# Tuning a minibinder against a DUF2267 protein

The target is a DUF2267 domain-containing protein from Actinomycetes.

Target sequence: MTPTGYPAFDSTLKKTNGILKQIERSYSWPKERRNQSYAALRVVLHTLRDRLTVEEAAQLSAQLPLLVRGIYFEGWDPSKVPIKMHRDDFLRRIRDDFPFELPDGIERLVGTTLEALRRHVTVGEWNDVRASLPKDLVAILP

Starting minibinder: GEELSEEELSSEERQRVAAEVFSKYGLEDGSAEELIDFLKEEAYENGSFSPAELEFAVELVLAPIFKEYINEKISEEAFYSLAKLVLELYEKAR

The predicted pose of the binder on its target:
């Protein structure tokens, strides 16, 4: 049964929750930590978005589920992008913005989140994103 | 990458709509009522957004509502009620 009566919204909610659950399963987080998987999704999306040019960011956004796209666009300032980032800059920005403890460091969380996102993006678009990034940063994209 | 709804909006148009929507959310802790009132004005009174821009704005507004639900600022019941209200505005604006 669709809670809103709008199948497209119920679908995007299911896809968004699926991404969060994939992160949660990787870390064995209970559903009570859904705010932590949400924070991971948000900070990874925002950092990737800000590394891309305005046109690249718009192209990637077209592939995202509707609700994920809304998260992706929150706080976007196109006058300040692309922000130059190599691997360590990228990971540092995510670590600084992720407000929860991670005993194993941030790189695993970033990789898990990017893998969950990759499942919603065509191979072609994902490869275009990879081609736009420096080699050391590309290495952490699945 | 393939473009679906993007054939109707340029990158610059998406930027402008996103800036306007999220500027309303940042005021007074992202009041859902203020975002909904903003959409009503654009859909029925002012019309400064094209139909494609309004559709995009509706999509963007759902994310702050979801954020508040995820962070337990609103109940699950409130989340679905607000989402339904926004989606009804979208349907009326078509």
């Amino acid at each position: 049964m669709t809670p809103t009566g709008y199948p497209a919204f119920d679908s995007t909610l299911k896809k968004t929750n699926g991404i969060l659950k994939q992160i949660e399963r990787s870390y064995s987080w209970p559903k009570e930590r859904r705010n932590q998987s949400y924070a991971a999704l948000r900070v990874v999306l925002h950092t990737l978005r800000d590394r891309l040019t305005v046109e690249e960011a718009a192209q990637l956004s077209a592939q995202l589920p509707l609700l994920v796209r809304g998260i992706y666009f929150e706080g976007w300032d196109p006058s300040k992008v692309p922000i130059k980032m190599h691997r360590d800059d990228f990971l540092r920005r995510i670590r600084d913005d992720f407000p929860f403890e991670l005993p194993d460091g941030i790189e695993r969380l970033v990789g898990t989140t990017l893998e969950a996102l990759r499942r919603h993006v065509t191979v072609g678009e994902w490869n275009d994103v990879r081609a736009s990034l420096p080699k050391d940063l590309v290495a952490i994209l699945p | 990458g393939e473009e679906l709804s993007e054939e109707e909006l340029s990158s610059e148009e998406r930027q402008r709509v996103a800036a306007e929507v999220f500027s309303k959310y940042g005021l007074e802790d992202g009041s859902a009522e203020e975002l909904i009132d903003f959409l009503k004005e654009e859909a029925y009174e002012n019309g400064s957004f094209s139909p494609a821009e309004l559709e995009f704005a509706v999509e963007l507004v759902l994310a702050p509502i979801f954020k508040e639900y995820i962070n337990e600022k609103i109940s699950e019941e409130a989340f679905y009620s607000l989402a339904k209200l926004v989606l009804e505005l979208y349907e009326k604006a078509r």

Every structure and outcome here is a prediction, and none comes from a measurement.

1. The starting design is the first parent, and it receives E6D, E59H and E88L. Binder E59 rests on target L66 and forms a salt bridge with R69, E88 grazes target Y6, and E6 has no stable contact. Computed binding goes down sharply. H59 lies against target F73 instead, and binder F22 loses that ring. The missing salt bridge is a likely cause, though the swaps are not tested separately.

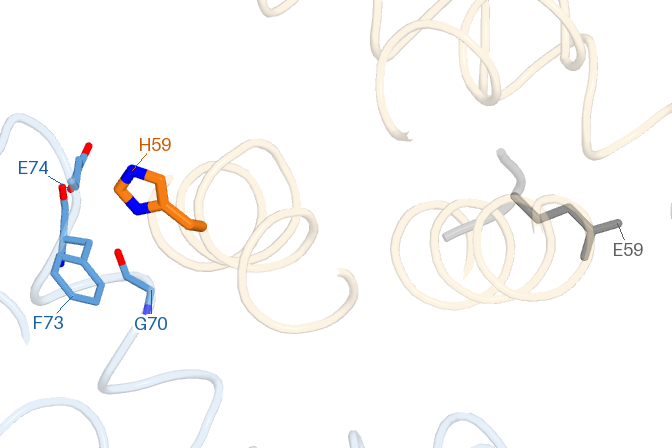
E59H near target G70, F73 and E74, with the old binder overlaid on the new pose (old side chain gray, new one orange, target residues blue). The close-ups each come from a single predicted structure, whose polar contacts are dashed; only those that persist from model to model count as bonds in the text.

2. This variant combines G30K, Y44I and E88D. Of the old residues, only E88 reaches the target, brushing Y6. Predicted affinity is higher, and the variant becomes the parent. D88 hydrogen-bonds to target Y6, perhaps because the shorter acid is better placed. Binder E2, S11 and R14 also gain contacts with target L66, Q59 and A62, while binder Q15 leaves target P78 and F22 leaves target E74. No single swap can take the credit.

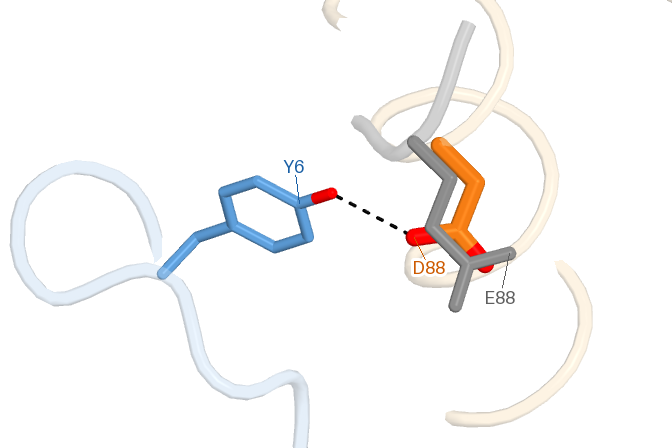
E88D beside target Y6.

3. Next come E28D, A43G and E53I. Binder E28 touches target G75 from a loop, while the other two make no lasting contact. The modelled interface deteriorates. D28 sits against target E74, and binder E2 and R14 lose contacts with target L66 and R69. Two neighboring acids may repel each other, and glycine may loosen helix 2.

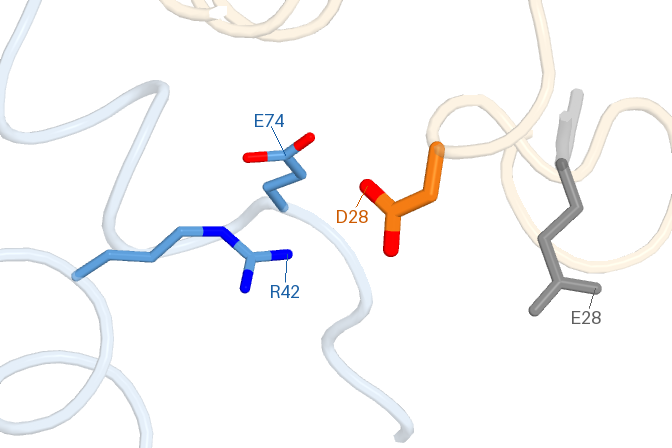
E28D near target R42 and E74, with the old binder overlaid on the new pose.

4. S31D, away from the interface, joins E59Q and L60V in helix 3. Binder E59 pairs with target R69, and L60 leans on target F73. Predicted affinity is much lower. The pose shifts: Q59 moves to target G70 and F73, V60 loses contact, and binder E55 takes over the salt bridge. Removing a charge while shortening its neighbor may leave the helix less firmly placed.

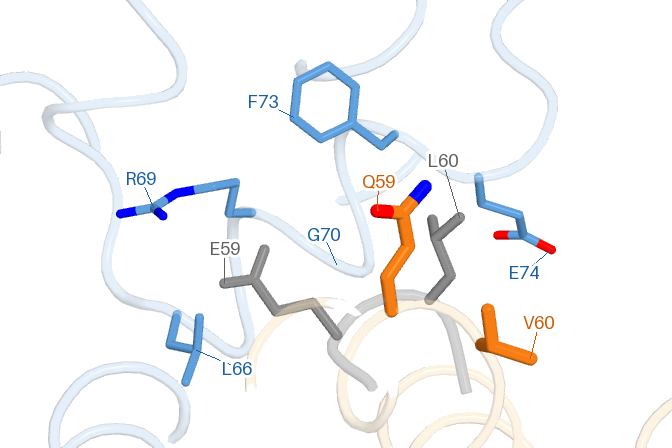
E59Q and L60V with target L66, R69, G70 and F73.

5. E59Q and L60V return, now with Y80L, which replaces a tyrosine touching target P3, T4 and L13. Computed binding is essentially unchanged, so the parent stays. Q59 holds target L66 and hydrogen-bonds to R69, V60 again loses contact, and L80 meets target M1. The two shared swaps can therefore be tolerated, possibly when position 59 keeps a polar link to the arginine.

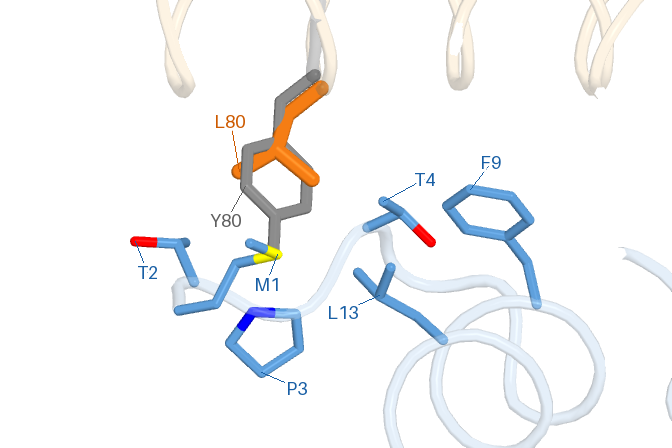
Y80L near target M1, P3, T4 and L13.

6. The swaps are E3L, A63Y and K67E. Binder E3 skims target A8, L66 and R69, and A63 fits against target G70 and I71. K67 touches target Y38 and bridges to E74, close to the positive R42. The combination is computed to be strongly unfavorable. L3 makes no stable contact, Y63 adds target E74, and E67 keeps Y38 but loses the bridge. Binder E2 also lets go of target S11 and T12. Crowding at 63 and charge reversal at 67 are both plausible causes.

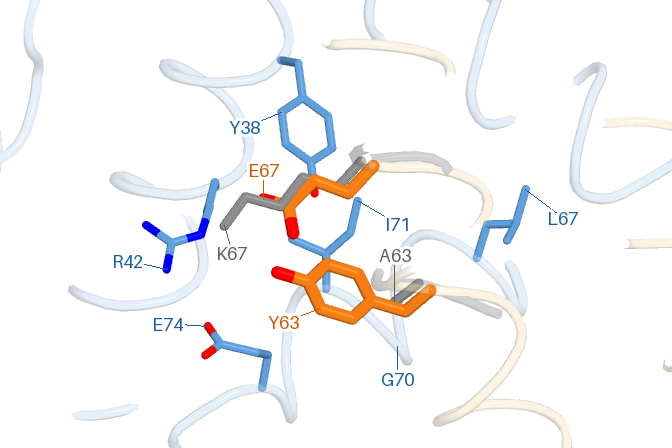
A63Y and K67E with target Y38, R42, G70, I71 and E74.

7. L4H, L60E and Y80S alter three contacts: L4 with target L66, L60 with target F73, and Y80 with target P3, T4 and L13. The modelled interface deteriorates badly. H4 disengages, E60 stays against F73, and S80 hydrogen-bonds to the backbone of target T2 and P3. Binder E2 again loses target S11 and T12. Polar groups probably make poor replacements on these largely nonpolar patches.

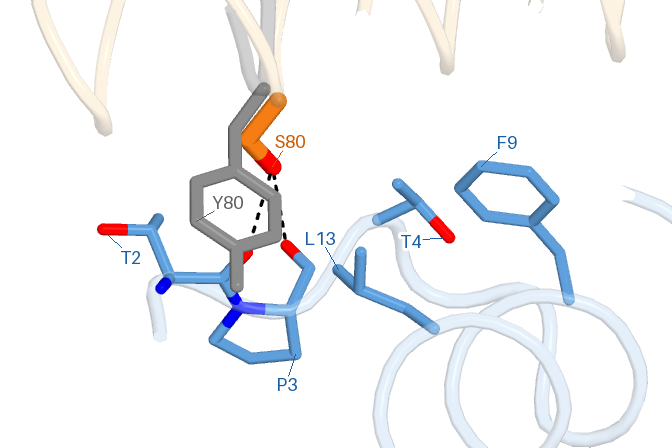
Y80S near target T2, P3, T4 and L13.

8. This variant carries A19V, N71Y and Y80F. Binder A19 only just reaches target P78, N71 grazes target N35, and Y80 lies on target P3, T4 and L13. Computed binding goes up, making this the new parent. V19 settles against P78, Y71 covers target N35 and Y38, and F80 keeps P3 and L13. Larger side chains seem to fill out two marginal contacts, although each swap's share is unknown.

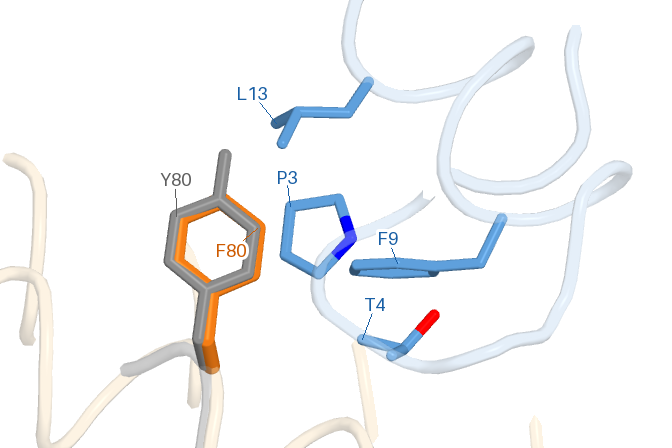
Y80F with target P3, T4, F9 and L13.

9. E2L, S11E and E59D are tried together. Binder E2 hydrogen-bonds to target S11, T12 and the L66 backbone, and pairs with K15. Binder S11 touches target Q59, and E59 holds target L66 and R69. Predicted affinity is lower. L2 merely brushes target A8, and D59 keeps its salt bridge but loses L66. E11 hydrogen-bonds to target Q59 but sits near the like-charged target E55. Leucine cannot replace the polar network of E2, which may explain much of the loss.

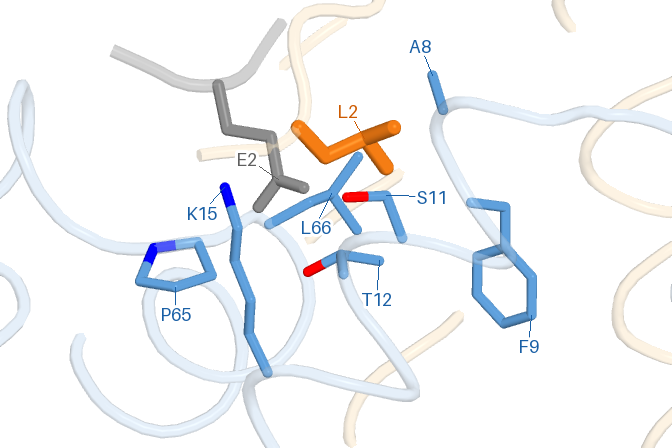
E2L near target A8, S11, T12, K15 and L66.

10. S31D and E34N, both outside the interface, accompany L60V, which shortens the leucine on target F73. Computed binding goes down steeply. V60 loses contact and the pose shifts, bringing binder E55 and V58 onto target L66 while E2 loses target K15. Leucine may help hold the pose. However, S31D also appears in the shifted variant 4, so it could contribute.

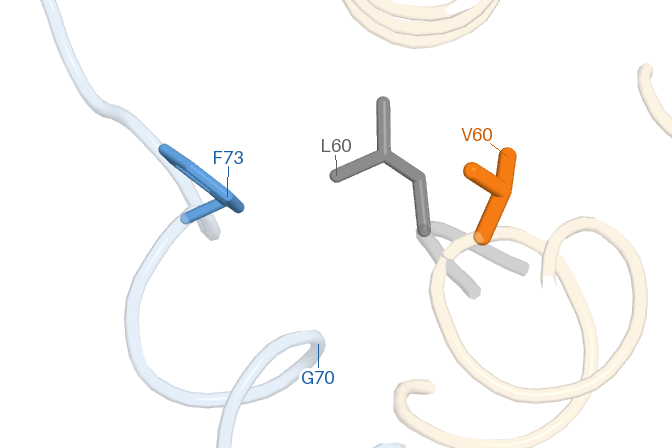
L60V beside target G70 and F73.

11. Here L60V comes with F38Y and S81E. Only L60 has a steady target partner, F73. The set is computed to be unfavorable. V60 again falls short of the ring, Y38 and E81 on the binder make no stable contact, and binder F80 gains target F9. Valine has now lost F73 in four settings, suggesting that leucine's reach is useful, even though variant 5 absorbs the loss.

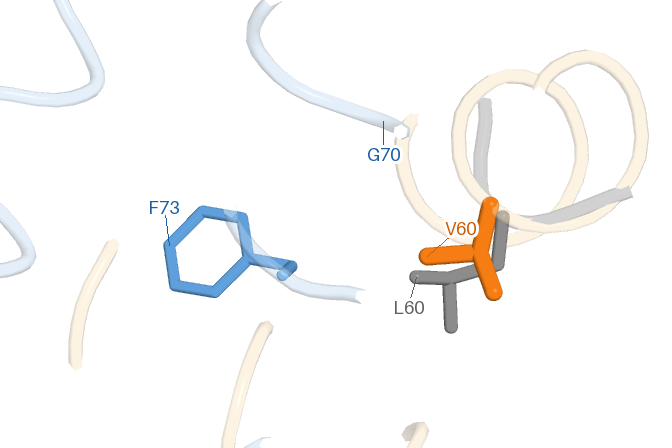
L60V with target G70 and F73.

12. The parent receives E2N, L62V and F79L. Binder E2 holds its polar network, L62 touches target F9, and F79 touches target F9 and L13. The modelled interface deteriorates. V62 still reaches F9, but neither N2 nor L79 keeps a stable contact. That makes positions 2 and 79 the likelier causes, one losing its charge and the other its ring.

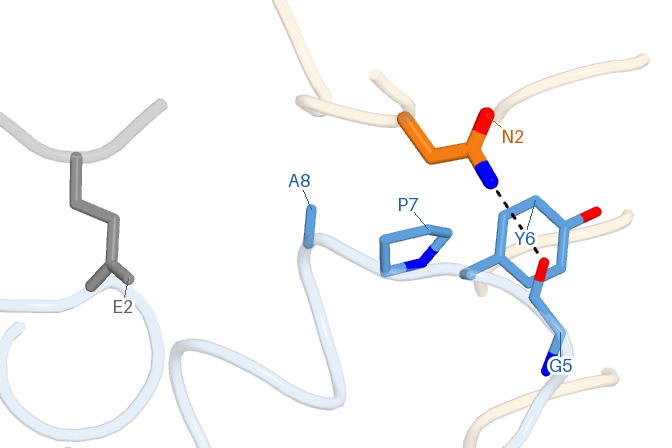
E2N near target G5, Y6, P7 and A8, with the old binder overlaid on the new pose.

13. F22H, L60F and F66I change three hydrophobic residues. Binder F22 touches target F73 and W76, and L60 shares F73. F66 nestles among target L13, T16, L20, Y38, L67 and I71. Predicted affinity is far lower. The binder cannot be placed reliably, so there are no new contacts to interpret. Isoleucine may underfill the pocket around F66, but either other swap could matter too.

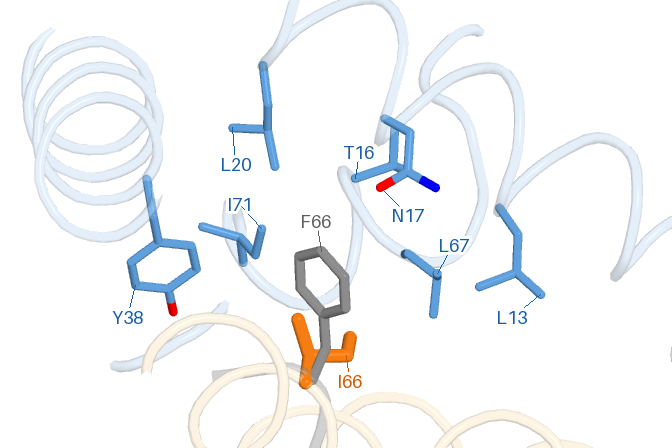
F66I among target L13, T16, L20, Y38, L67 and I71.

14. Next are R14Y, Q15K and F56M. Binder R14 touches target A62 near the like-charged R69, Q15 lies along target V54, E55 and A58, and F56 meets target F73. Computed binding goes down. Y14 adds target A58 and a hydrogen bond to R69, K15 keeps only V54, and M56 stays on F73. Binder K67 also loses its bridge to target E74. These losses may outweigh the tyrosine's new contacts.

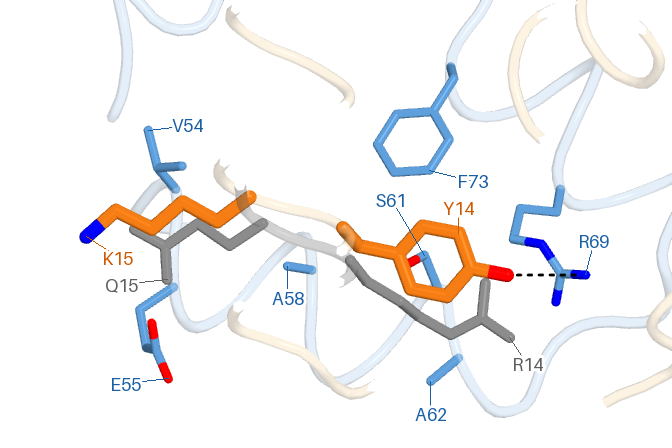
R14Y and Q15K with target V54, E55, A58, A62 and R69.

15. This variant has L4M, I70E and E91W. Binder L4 contacts target L66, I70 sits against target R34, N35 and Y38, and E91 touches target Y6. The swaps are computed to be highly unfavorable, and no trustworthy pose emerges. One guess is that position 70 needs a nonpolar surface against Y38, despite the nearby arginine.

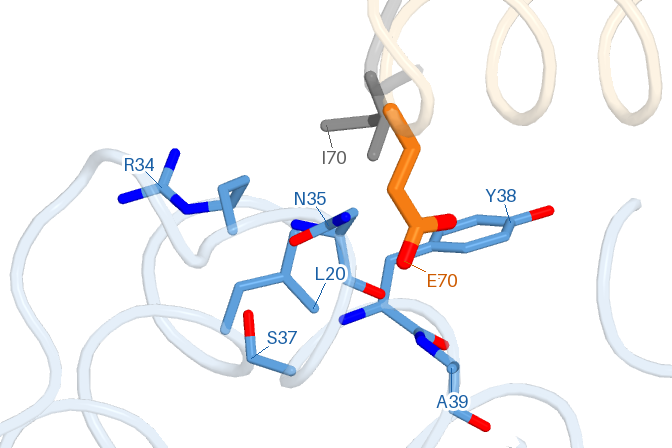
I70E near target R34, N35 and Y38, with the variant overlaid on the parent's pose.

16. I70E is now paired with E2V and L60W. The old residues serve three target sites: I70 at Y38, E2 around T12 and K15, and L60 at F73. Predicted affinity is much lower, again without a dependable pose. Two such results cast suspicion on I70E, but neither isolates it. Losing the E2 network or crowding F73 with tryptophan could also be costly.

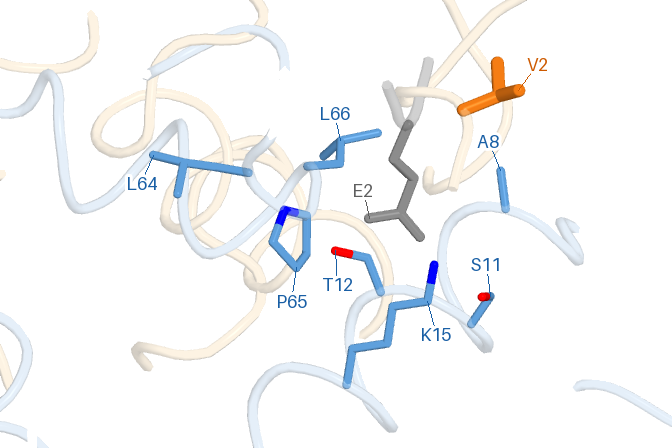
E2V near target S11, T12, K15 and L66, with the variant overlaid on the parent's pose.

17. The swaps are V19W, E59T and L62M. Binder V19 rests on target P78, E59 on target L66 and R69, and L62 on target F9. The modelled interface deteriorates. W19 keeps P78 and M62 adds target L67, but T59 touches R69 without a salt bridge. Binder S11, Q15 and F22 each lose a contact, so the bulky tryptophan may displace helix 1, compounding the lost charge pair.

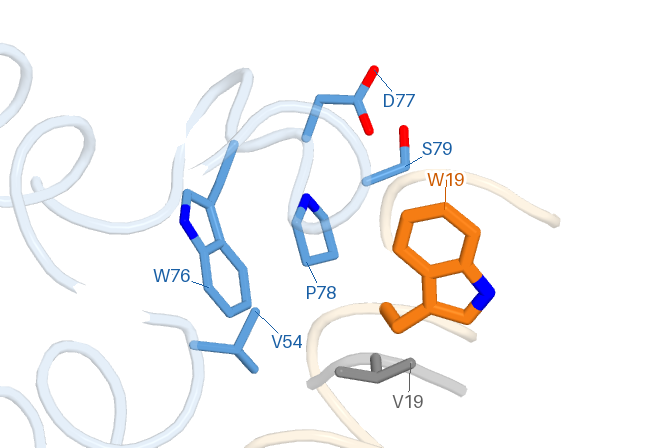
V19W near target V54, W76 and P78.

The best design is variant 8, which carries G30K, Y44I and E88D along with A19V, N71Y and Y80F. Its predicted affinity is far higher than the starting design's, and its interface is modelled with confidence.

Final sequence: GEELSEEELSSEERQRVAVEVFSKYGLEDKSAEELIDFLKEEAIENGSFSPAELEFAVELVLAPIFKEYIYEKISEEAFFSLAKLVLDLYEKAR

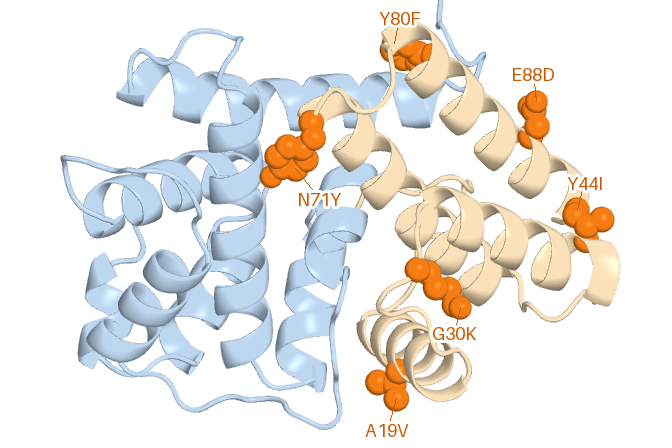
The final complex, with the target pale blue, the binder pale orange and side chains that differ from the start as orange spheres.

The predictions favor a hydrophobic center built on binder helix 3. That means phenylalanine at 66 in the pocket lined by target L13, L20, Y38 and I71, a small residue at 63, and isoleucine at 70. Binder F22, F56 and L60 surround target F73, while L62, F79 and F80 cover the patch formed by target F9 and L13. At the edges, the favored design has V19 on target P78 and Y71 on target N35 and Y38.

Around that center, the predictions favor well-placed charges: binder E2 for target S11, T12 and K15, E59 for target R69, K67 for target E74, and D88 for target Y6. They argue against putting polar side chains on nonpolar contacts, shrinking positions 60, 66 or 79, giving up the salt bridges, and adding large rings at 19, 60 or 63. Because the swaps always come in groups, each preference for a single position remains an inference.